# Side-chain replacements in a minibinder against phosphopantetheine adenylyltransferase

The starting design is a 79-residue minibinder modelled against phosphopantetheine adenylyltransferase from *Flavobacterium psychrophilum*.

Target sequence: MRKAIFPGSFDPLTLGHSDIIKRSIPLFDEIIIAIGVNAEKKYMFSLEDRKRFIKETFKDEPSVSVISYEGLTIDLCKKLGADFILRGLRNPADFEFEKAIAHTNRRLSKIETIFLLTAASTSFISSSIVRDVIRNGGDYSVLVPEAVRVK

Starting design: MSKEEEEIRKLFIDVVSGKISESEILSKEEFFERVKIAYENKDILEVIIVSSIKTGKIRALLFFKKDGKVKVKILELKR

Computed backbone of the complex, before any changes:
Amino acid sequence: MRKAIFPGSFDPLTLGHSDIIKRSIPLFDEIIIAIGVNAEKKYMFSLEDRKRFIKETFKDEPSVSVISYEGLTIDLCKKLGADFILRGLRNPADFEFEKAIAHTNRRLSKIETIFLLTAASTSFISSSIVRDVIRNGGDYSVLVPEAVRVK
Amino acid sequence: MSKEEEEIRKLFIDVVSGKISESEILSKEEFFERVKIAYENKDILEVIIVSSIKTGKIRALLFFKKDGKVKVKILELKR
């Protein structure tokens, strides 16, 4: 009955994302990783690849699934009957930024939802850091799950 | 799930359902400082922050072990 949406671009999925998702598994009956698609945004990885990375990384976790969506995350929660939005917290300073985003979503929503923010030991690893390492020809393999490595 | 993960899940469910509601209400500065301390404390098993649209409450759930059992301390951000 407890269904959570974990929204993001996942461009790509990182060990920070993976840690948050794994730590959240015991809290929910279902976790839906929701890839937000914005037509005006350029992504390093295709939607098909981003979905594949997630599916392979969590292939042994039956409560975890992946979808893509457009528009507001709160509207997706209503459509799917999810009462929780899962967000990552990288450090206490990032809480103010995530709080501002949560307040904006709350003001636009007619649905009562509970935001769940988790702190993770690998939260310092972000997709933007991974993308920067890739752009500069660096070794990004230690920042991502094995499925994300290009071969 | 491990025994600890099952205990955390049960406590989490009790908090979000309202069965456990007792909280320590803190000013903004105290709340974030306590969360930072808990995040860095090895004795804290998990820190989960819950922001409820229905109640408008922002709470930090600190899970720890005492006398062999998992317990939860709830900090609440003063509105």

On the binder's first helix, R9 forms a salt bridge with target D29 and a hydrogen bond to the backbone of target P26. Binder F12 rests against target L27 and F28, and binder V16 against target F84. On the binder's second strand, E46 pairs with target R23, I48 meets target L27 and L116, and V50 meets target I114. From the second helix, binder Y39 reaches target R90 and P92.

All structures and outcomes here come from computation, not from experiment. Each candidate is built on the current lead, initially the starting design, and its replacements carry forward only if it becomes the new lead.

## 1. F32L and E46W

Is the F32L, E46W candidate predicted to bind the target more strongly?

Result: No, it appears comparable. Binder W46 trades the salt bridge with target R23 for packing against R23 and L27. Binder L32 meets target F97, where F32 has no steady contact. The added packing may offset the lost charge pair.

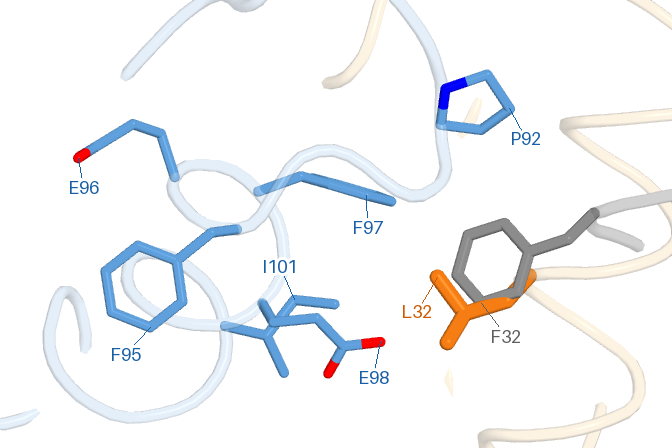
F32L near target P92, F97 and I101, with the old side chain gray, the new one orange and target residues blue. In every panel, a dashed line is a polar contact in that particular model; the text counts only contacts that most of the models share.

## 2. I48M and I53R

Are I48M and I53R bad news for binding?

Result: Yes, predicted binding suffers. In the current lead, I48 lies against target L27 and L116, while I53 grazes target R106 and I111. The candidate cannot be placed reliably, so poorer packing or repulsion from target R106 is only a guess.

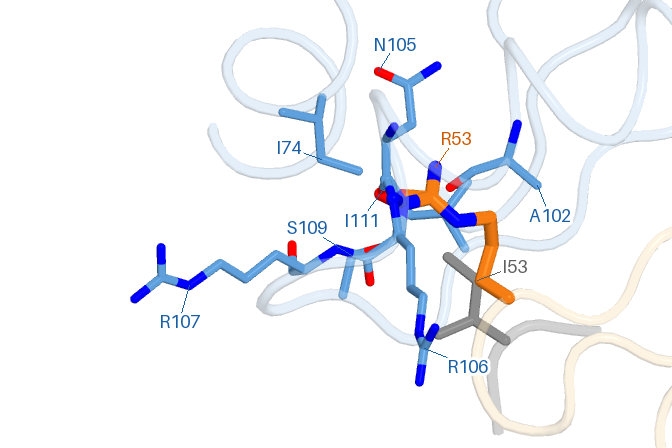
I53R near target R106, R107 and I111.

## 3. S51D

Would S51D likely compromise the binder's hold on the target?

Result: Unlikely; the predicted hold stays about the same. Binder S51 only brushes target T113 and F115, whereas D51 forms a salt bridge with target R106 and a backbone hydrogen bond with T113. The cost of stripping water from a carboxylate may cancel those gains.

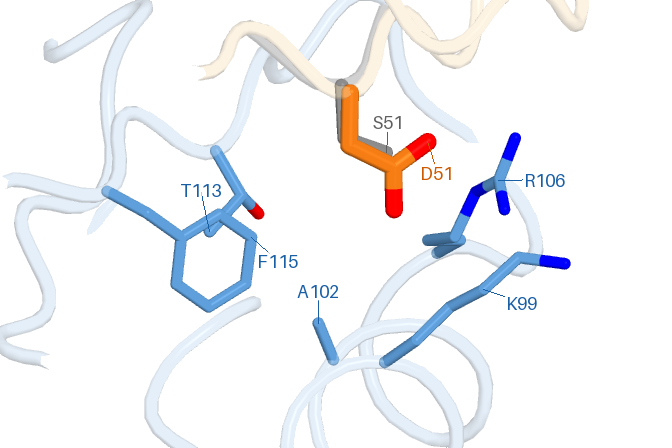
S51D beside target R106, T113 and F115.

## 4. R9L and I49V

Do R9L and I49V make the binder stick better?

Result: No, predicted binding is far worse, and no dependable pose emerges. Leucine cannot reproduce the polar bonds from binder R9 to target D29 and P26. Since binder I49 only skims target F115, R9L is the likelier cause, though the pair does not isolate it.

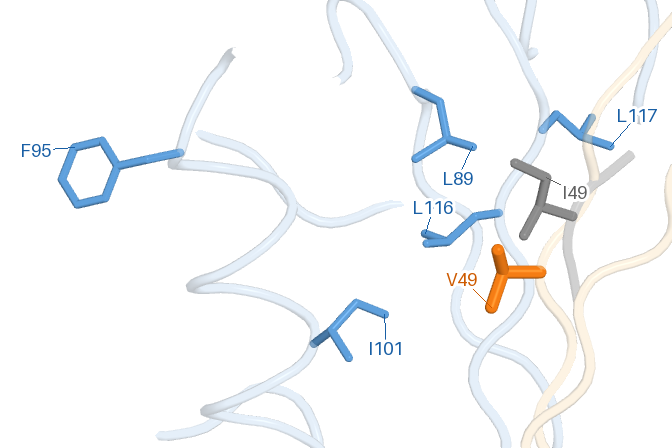
I49V near target L89, F95 and L117.

## 5. V50L

How is V50L predicted to affect complex formation?

Result: It is predicted to leave complex formation essentially unaffected. Valine and leucine both sit against target I114, and the longer side chain finds no new partner.

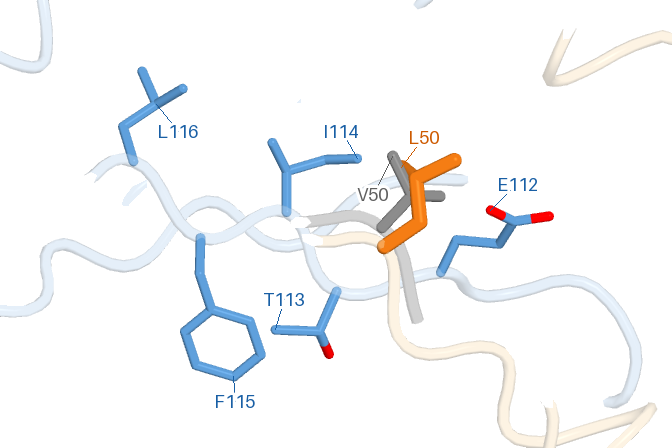
V50L beside target E112, I114 and L116.

## 6. S51A

What does S51A do to the binder's affinity?

Result: Nothing meaningful; predicted affinity holds steady. In place of serine's glancing contacts, A51 touches target I101 and makes a backbone hydrogen bond with target T113. Binder I53 also gains packing and a backbone bond with target I111. These additions do not explain the flat outcome.

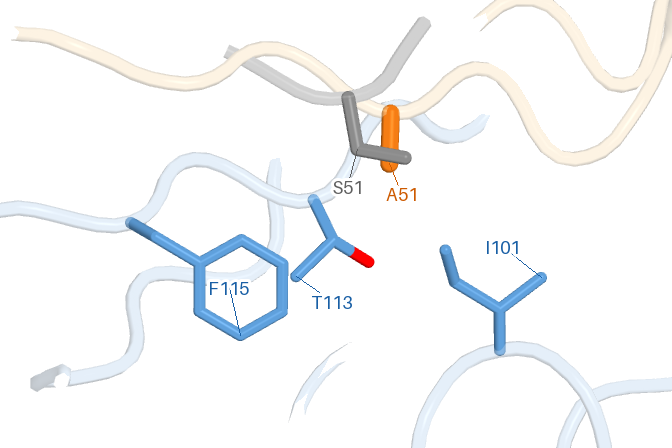
S51A beside target I101, T113 and F115.

## 7. Y39T and I49Y

Is the Y39T, I49Y candidate predicted to bind more strongly?

Result: No, it appears to bind more weakly, and its placement is uncertain. Threonine is probably too short to keep the contacts of binder Y39 with target P92 and the R90 backbone. Tyrosine at binder position 49 may also crowd target F115.

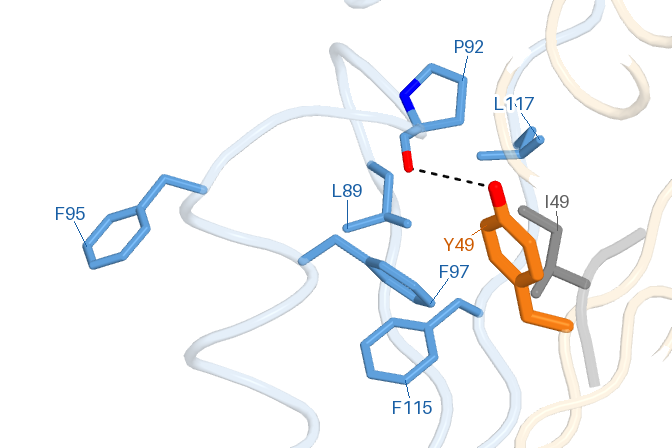
I49Y among target F95, F97, F115 and L117.

## 8. R9D

Is R9D bad news for binding?

Result: Yes, predicted binding suffers badly, and the model settles on no trustworthy pose. This lone replacement shows that binder R9 matters. A short acidic side chain presumably loses the backbone bond to target P26 and turns attraction to target D29 into repulsion.

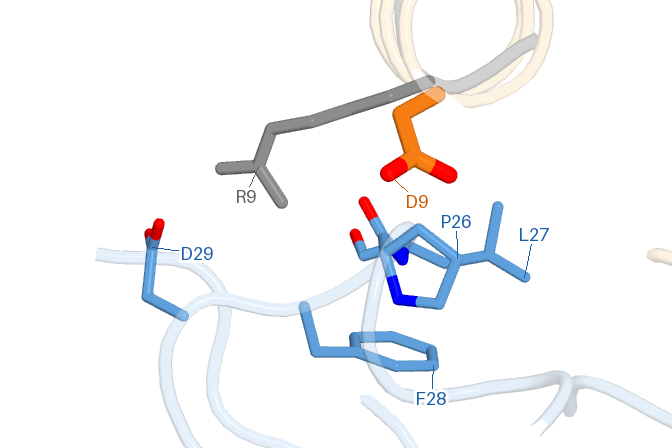
R9D laid onto the current lead's pose, near target P26 and D29.

## 9. V16L and S51Y

Would V16L and S51Y likely compromise the binder's hold?

Result: Unlikely; the hold is predicted to tighten, and this becomes the current lead. Binder L16 keeps valine's contact with target F84. Binder Y51 spreads across target I101, T104 and T113 and bonds to the T113 backbone. Elsewhere, binder I58 gains target F97 while binder I48 loses target L116. The ring plausibly fills space that serine leaves open, but either replacement could contribute.

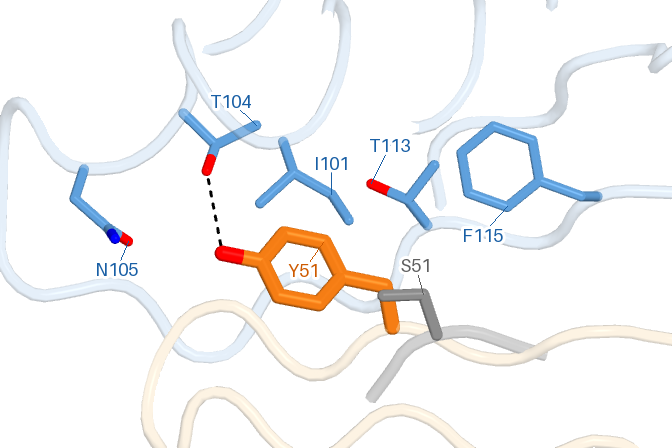
S51Y beside target I101, T104, N105 and T113.

## 10. R9K

Does R9K make the binder stick better?

Result: No, it makes predicted binding worse. Lysine still touches target P26 and sits near the like charge of target R2, but it loses the D29 salt bridge and the hydrogen bonds to the P26 and F28 backbone. Positive charge alone seems insufficient without arginine's reach and forked tip.

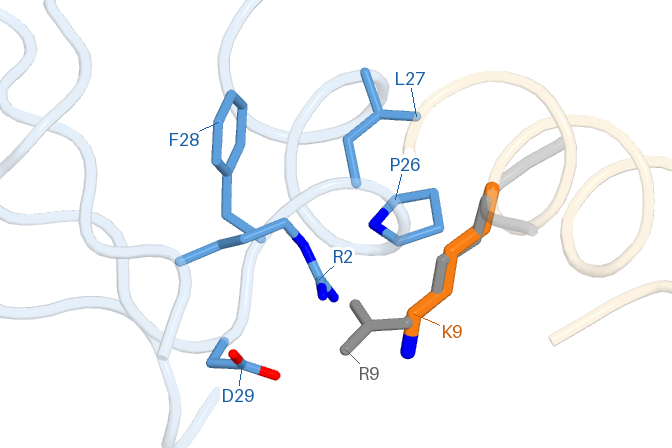
R9K near target R2, P26, F28 and D29.

## 11. V50I

What is the predicted effect of V50I on complex formation?

Result: Complex formation is predicted to be favoured, and I50 joins the current lead. Both side chains contact target E112 and I114. Binder S52 gains contact with target E112, although binder Y39 loses a bond to target A120 and binder I53 leaves target T104. Isoleucine may help by adding bulk while keeping the strand-friendly β-branching that leucine lacks.

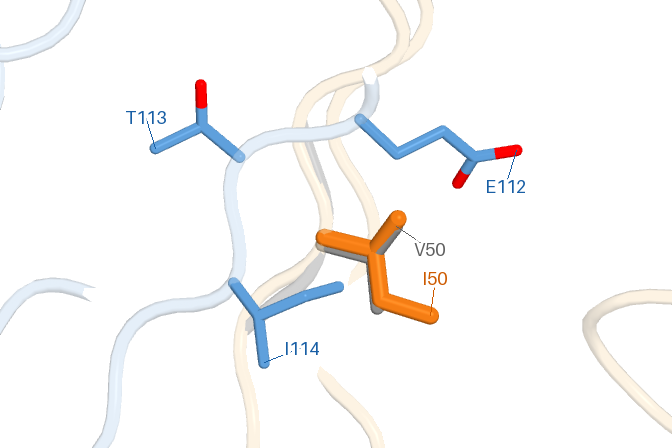
V50I beside target E112, T113 and I114.

## 12. R9E and F32E

What do R9E and F32E do to affinity?

Result: They lower predicted affinity. Binder E9 forms a salt bridge with target R2 in place of arginine's bridge to D29. Binder E32 gives up the ring's contact with target F97 and lies near the like charge of target E98. Either replacement could be responsible.

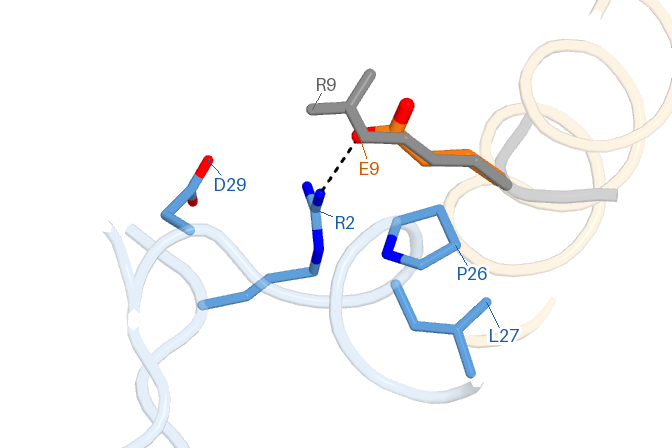
R9E near target R2, P26 and D29.

## 13. I13L and Y51A

Is the I13L, Y51A candidate predicted to bind more strongly?

Result: No, it appears weaker. Binder L13 preserves the contact with target R2. Binder A51 retains target I101 and the T113 backbone bond, but loses tyrosine's packing against N105 and T113 and its hydrogen bond to N105. That points to the missing ring, although I13L cannot be excluded.

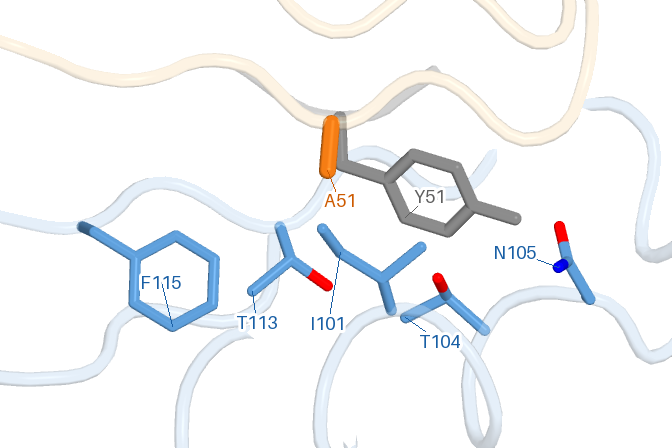
Y51A beside target I101, N105 and T113.

## 14. F12V

Is F12V bad news for binding?

Result: Yes, predicted binding drops sharply. Binder F12 spans target L27, F28 and I114, while valine scarcely reaches L27. The smaller side chain probably leaves a gap over this hydrophobic patch.

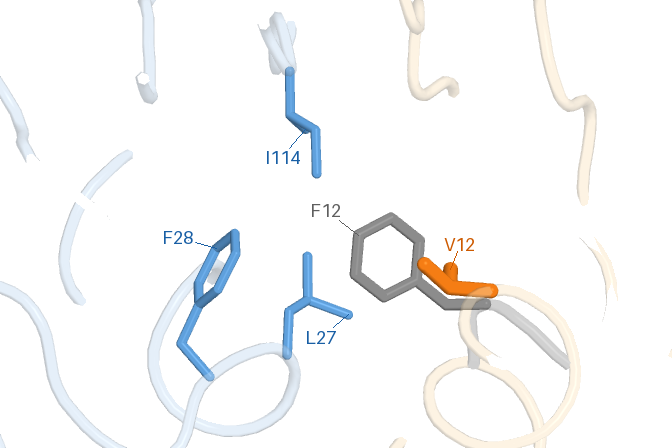
F12V beside target L27, F28 and I114.

## 15. I53P and G56N

Would I53P and G56N likely compromise the binder's hold?

Result: Unlikely; the predicted hold tightens, and both enter the current lead. Proline, lacking a backbone NH, gives up isoleucine's hydrogen bond to target I111 but nestles against target T104, S109, I111 and E112. Binder S52 gains a hydrogen bond to target E112. Binder position 56 has no lasting contact either way, though asparagine could help shape the adjoining loop.

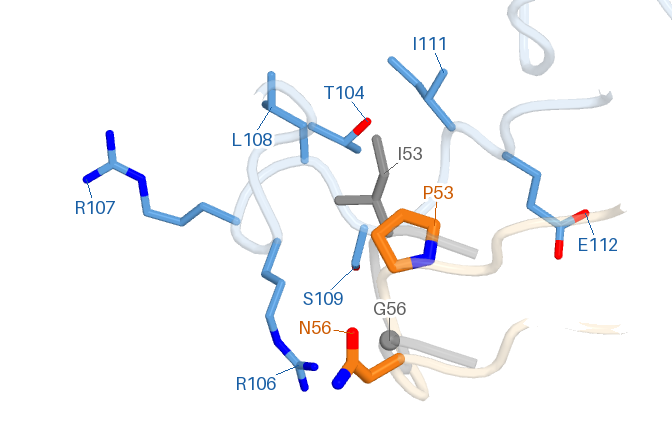
I53P and G56N, with target T104, S109, I111 and E112.

## 16. R9E and I50Y

Do R9E and I50Y make the binder stick better?

Result: No, predicted binding is far worse, with no reliable pose to inspect. Glutamate cannot keep arginine's salt bridge to target D29, and tyrosine may be too large for the place where binder I50 meets target E112 and I114.

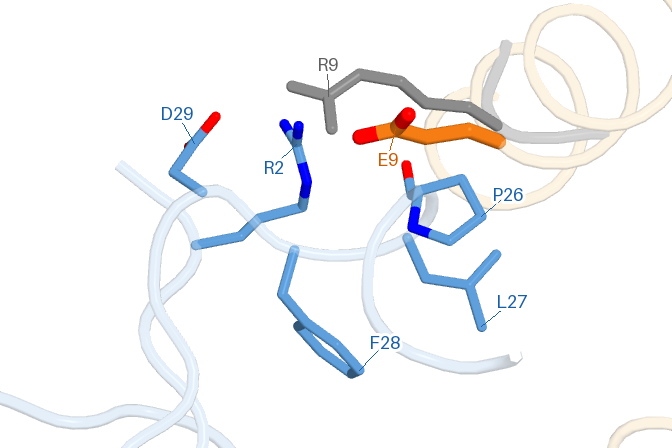
R9E laid onto the current lead's pose, near target R2, P26 and D29.

## 17. M1I and F32L

How are M1I and F32L predicted to affect complex formation?

Result: They are predicted to leave it about the same. Binder I1 touches target P26 as methionine does. Binder L32 loses target F97 and only grazes P92, but binder Y39 picks up target P92, perhaps compensating.

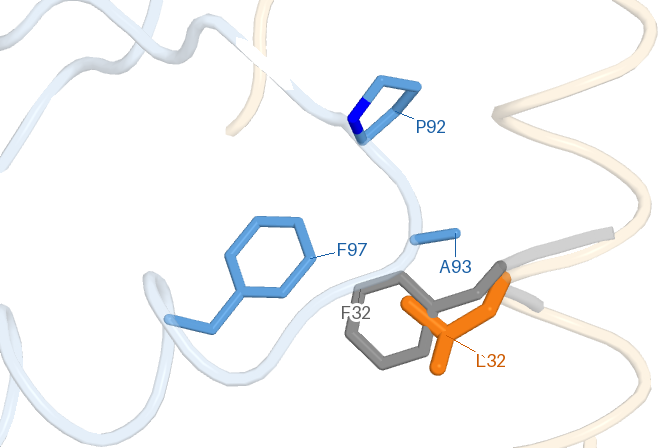
F32L near target P92, A93 and F97.

## 18. E5D and L16I

What do E5D and L16I do to affinity?

Result: Very little; predicted affinity holds steady. Binder D5 still meets target P26, and binder I16 still meets target F84, consistent with two conservative replacements.

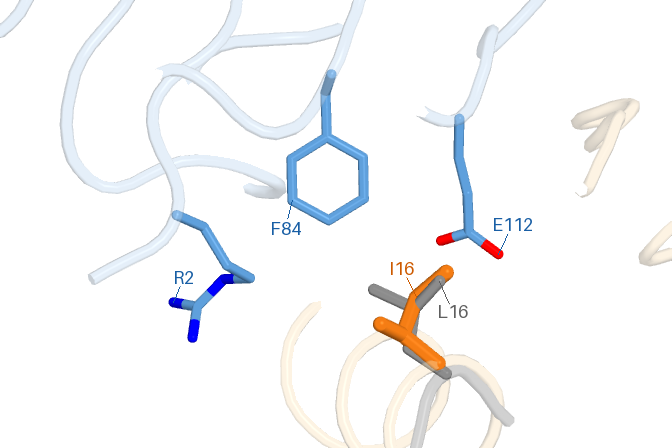
L16I near target R2, F84 and E112.

## 19. R9N and P53W

Is the R9N, P53W candidate predicted to bind more strongly?

Result: No, it appears to bind more weakly. Binder N9 hydrogen-bonds to target R2 but loses D29 and P26. Binder W53 exchanges proline's contacts with target S109 and E112 for I74 and R106, and adds hydrogen bonds to target I111 and T113. Losing arginine may outweigh those gains, but tryptophan's own effect is unresolved.

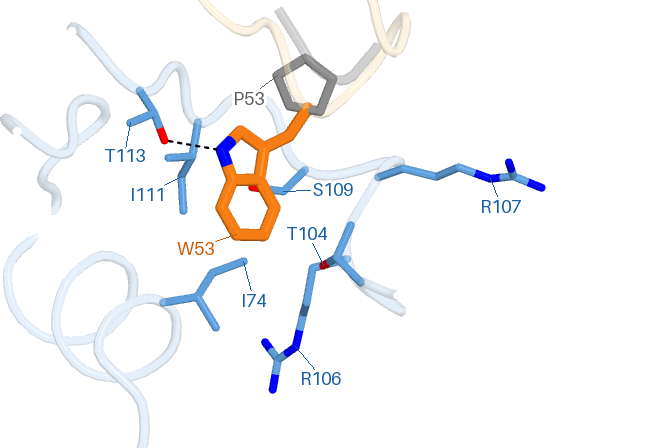
P53W among target I74, T104, R106, I111 and T113.

## The final design and what the target favours

The best design is candidate 15, which carries V16L, V50I, S51Y, I53P and G56N. It has a confidently modelled interface and is predicted to bind far better than the start.

Final sequence: MSKEEEEIRKLFIDVLSGKISESEILSKEEFFERVKIAYENKDILEVIIIYSPKTNKIRALLFFKKDGKVKVKILELKR

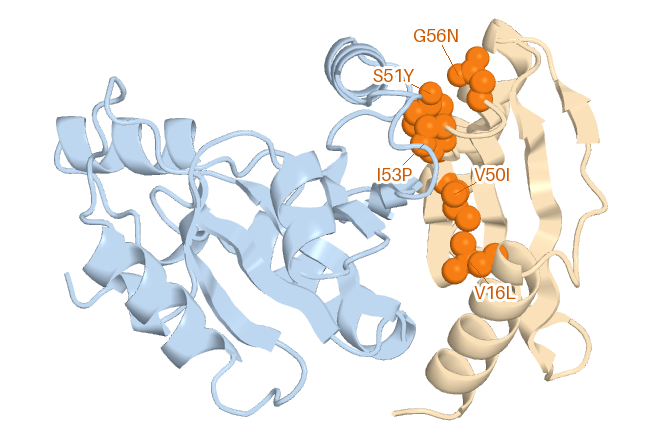
The final complex, with the target pale blue, the binder pale orange and side chains that differ from the start as orange spheres.

On the binder's first helix, the predictions favour arginine at position 9, paired with target D29, and a large hydrophobic residue such as phenylalanine at 12, covering target L27, F28 and I114.

The binder's second strand makes backbone bonds with target T113 and F115. Here the predictions favour isoleucine at binder position 50, against target E112 and I114. They also support tyrosine at 51, over target I101 and T104, and proline in the following loop at 53, although those gains come paired with L16 and N56 respectively.

Binder positions 1, 5, 16 and 32 appear to tolerate similar side chains. The predictions argue against replacing binder R9, even with lysine, and against shrinking F12. On the weaker evidence of paired replacements, they also discourage tyrosine at binder positions 49 or 50, removing the ring at 51, and an acidic side chain at 32 near target E98.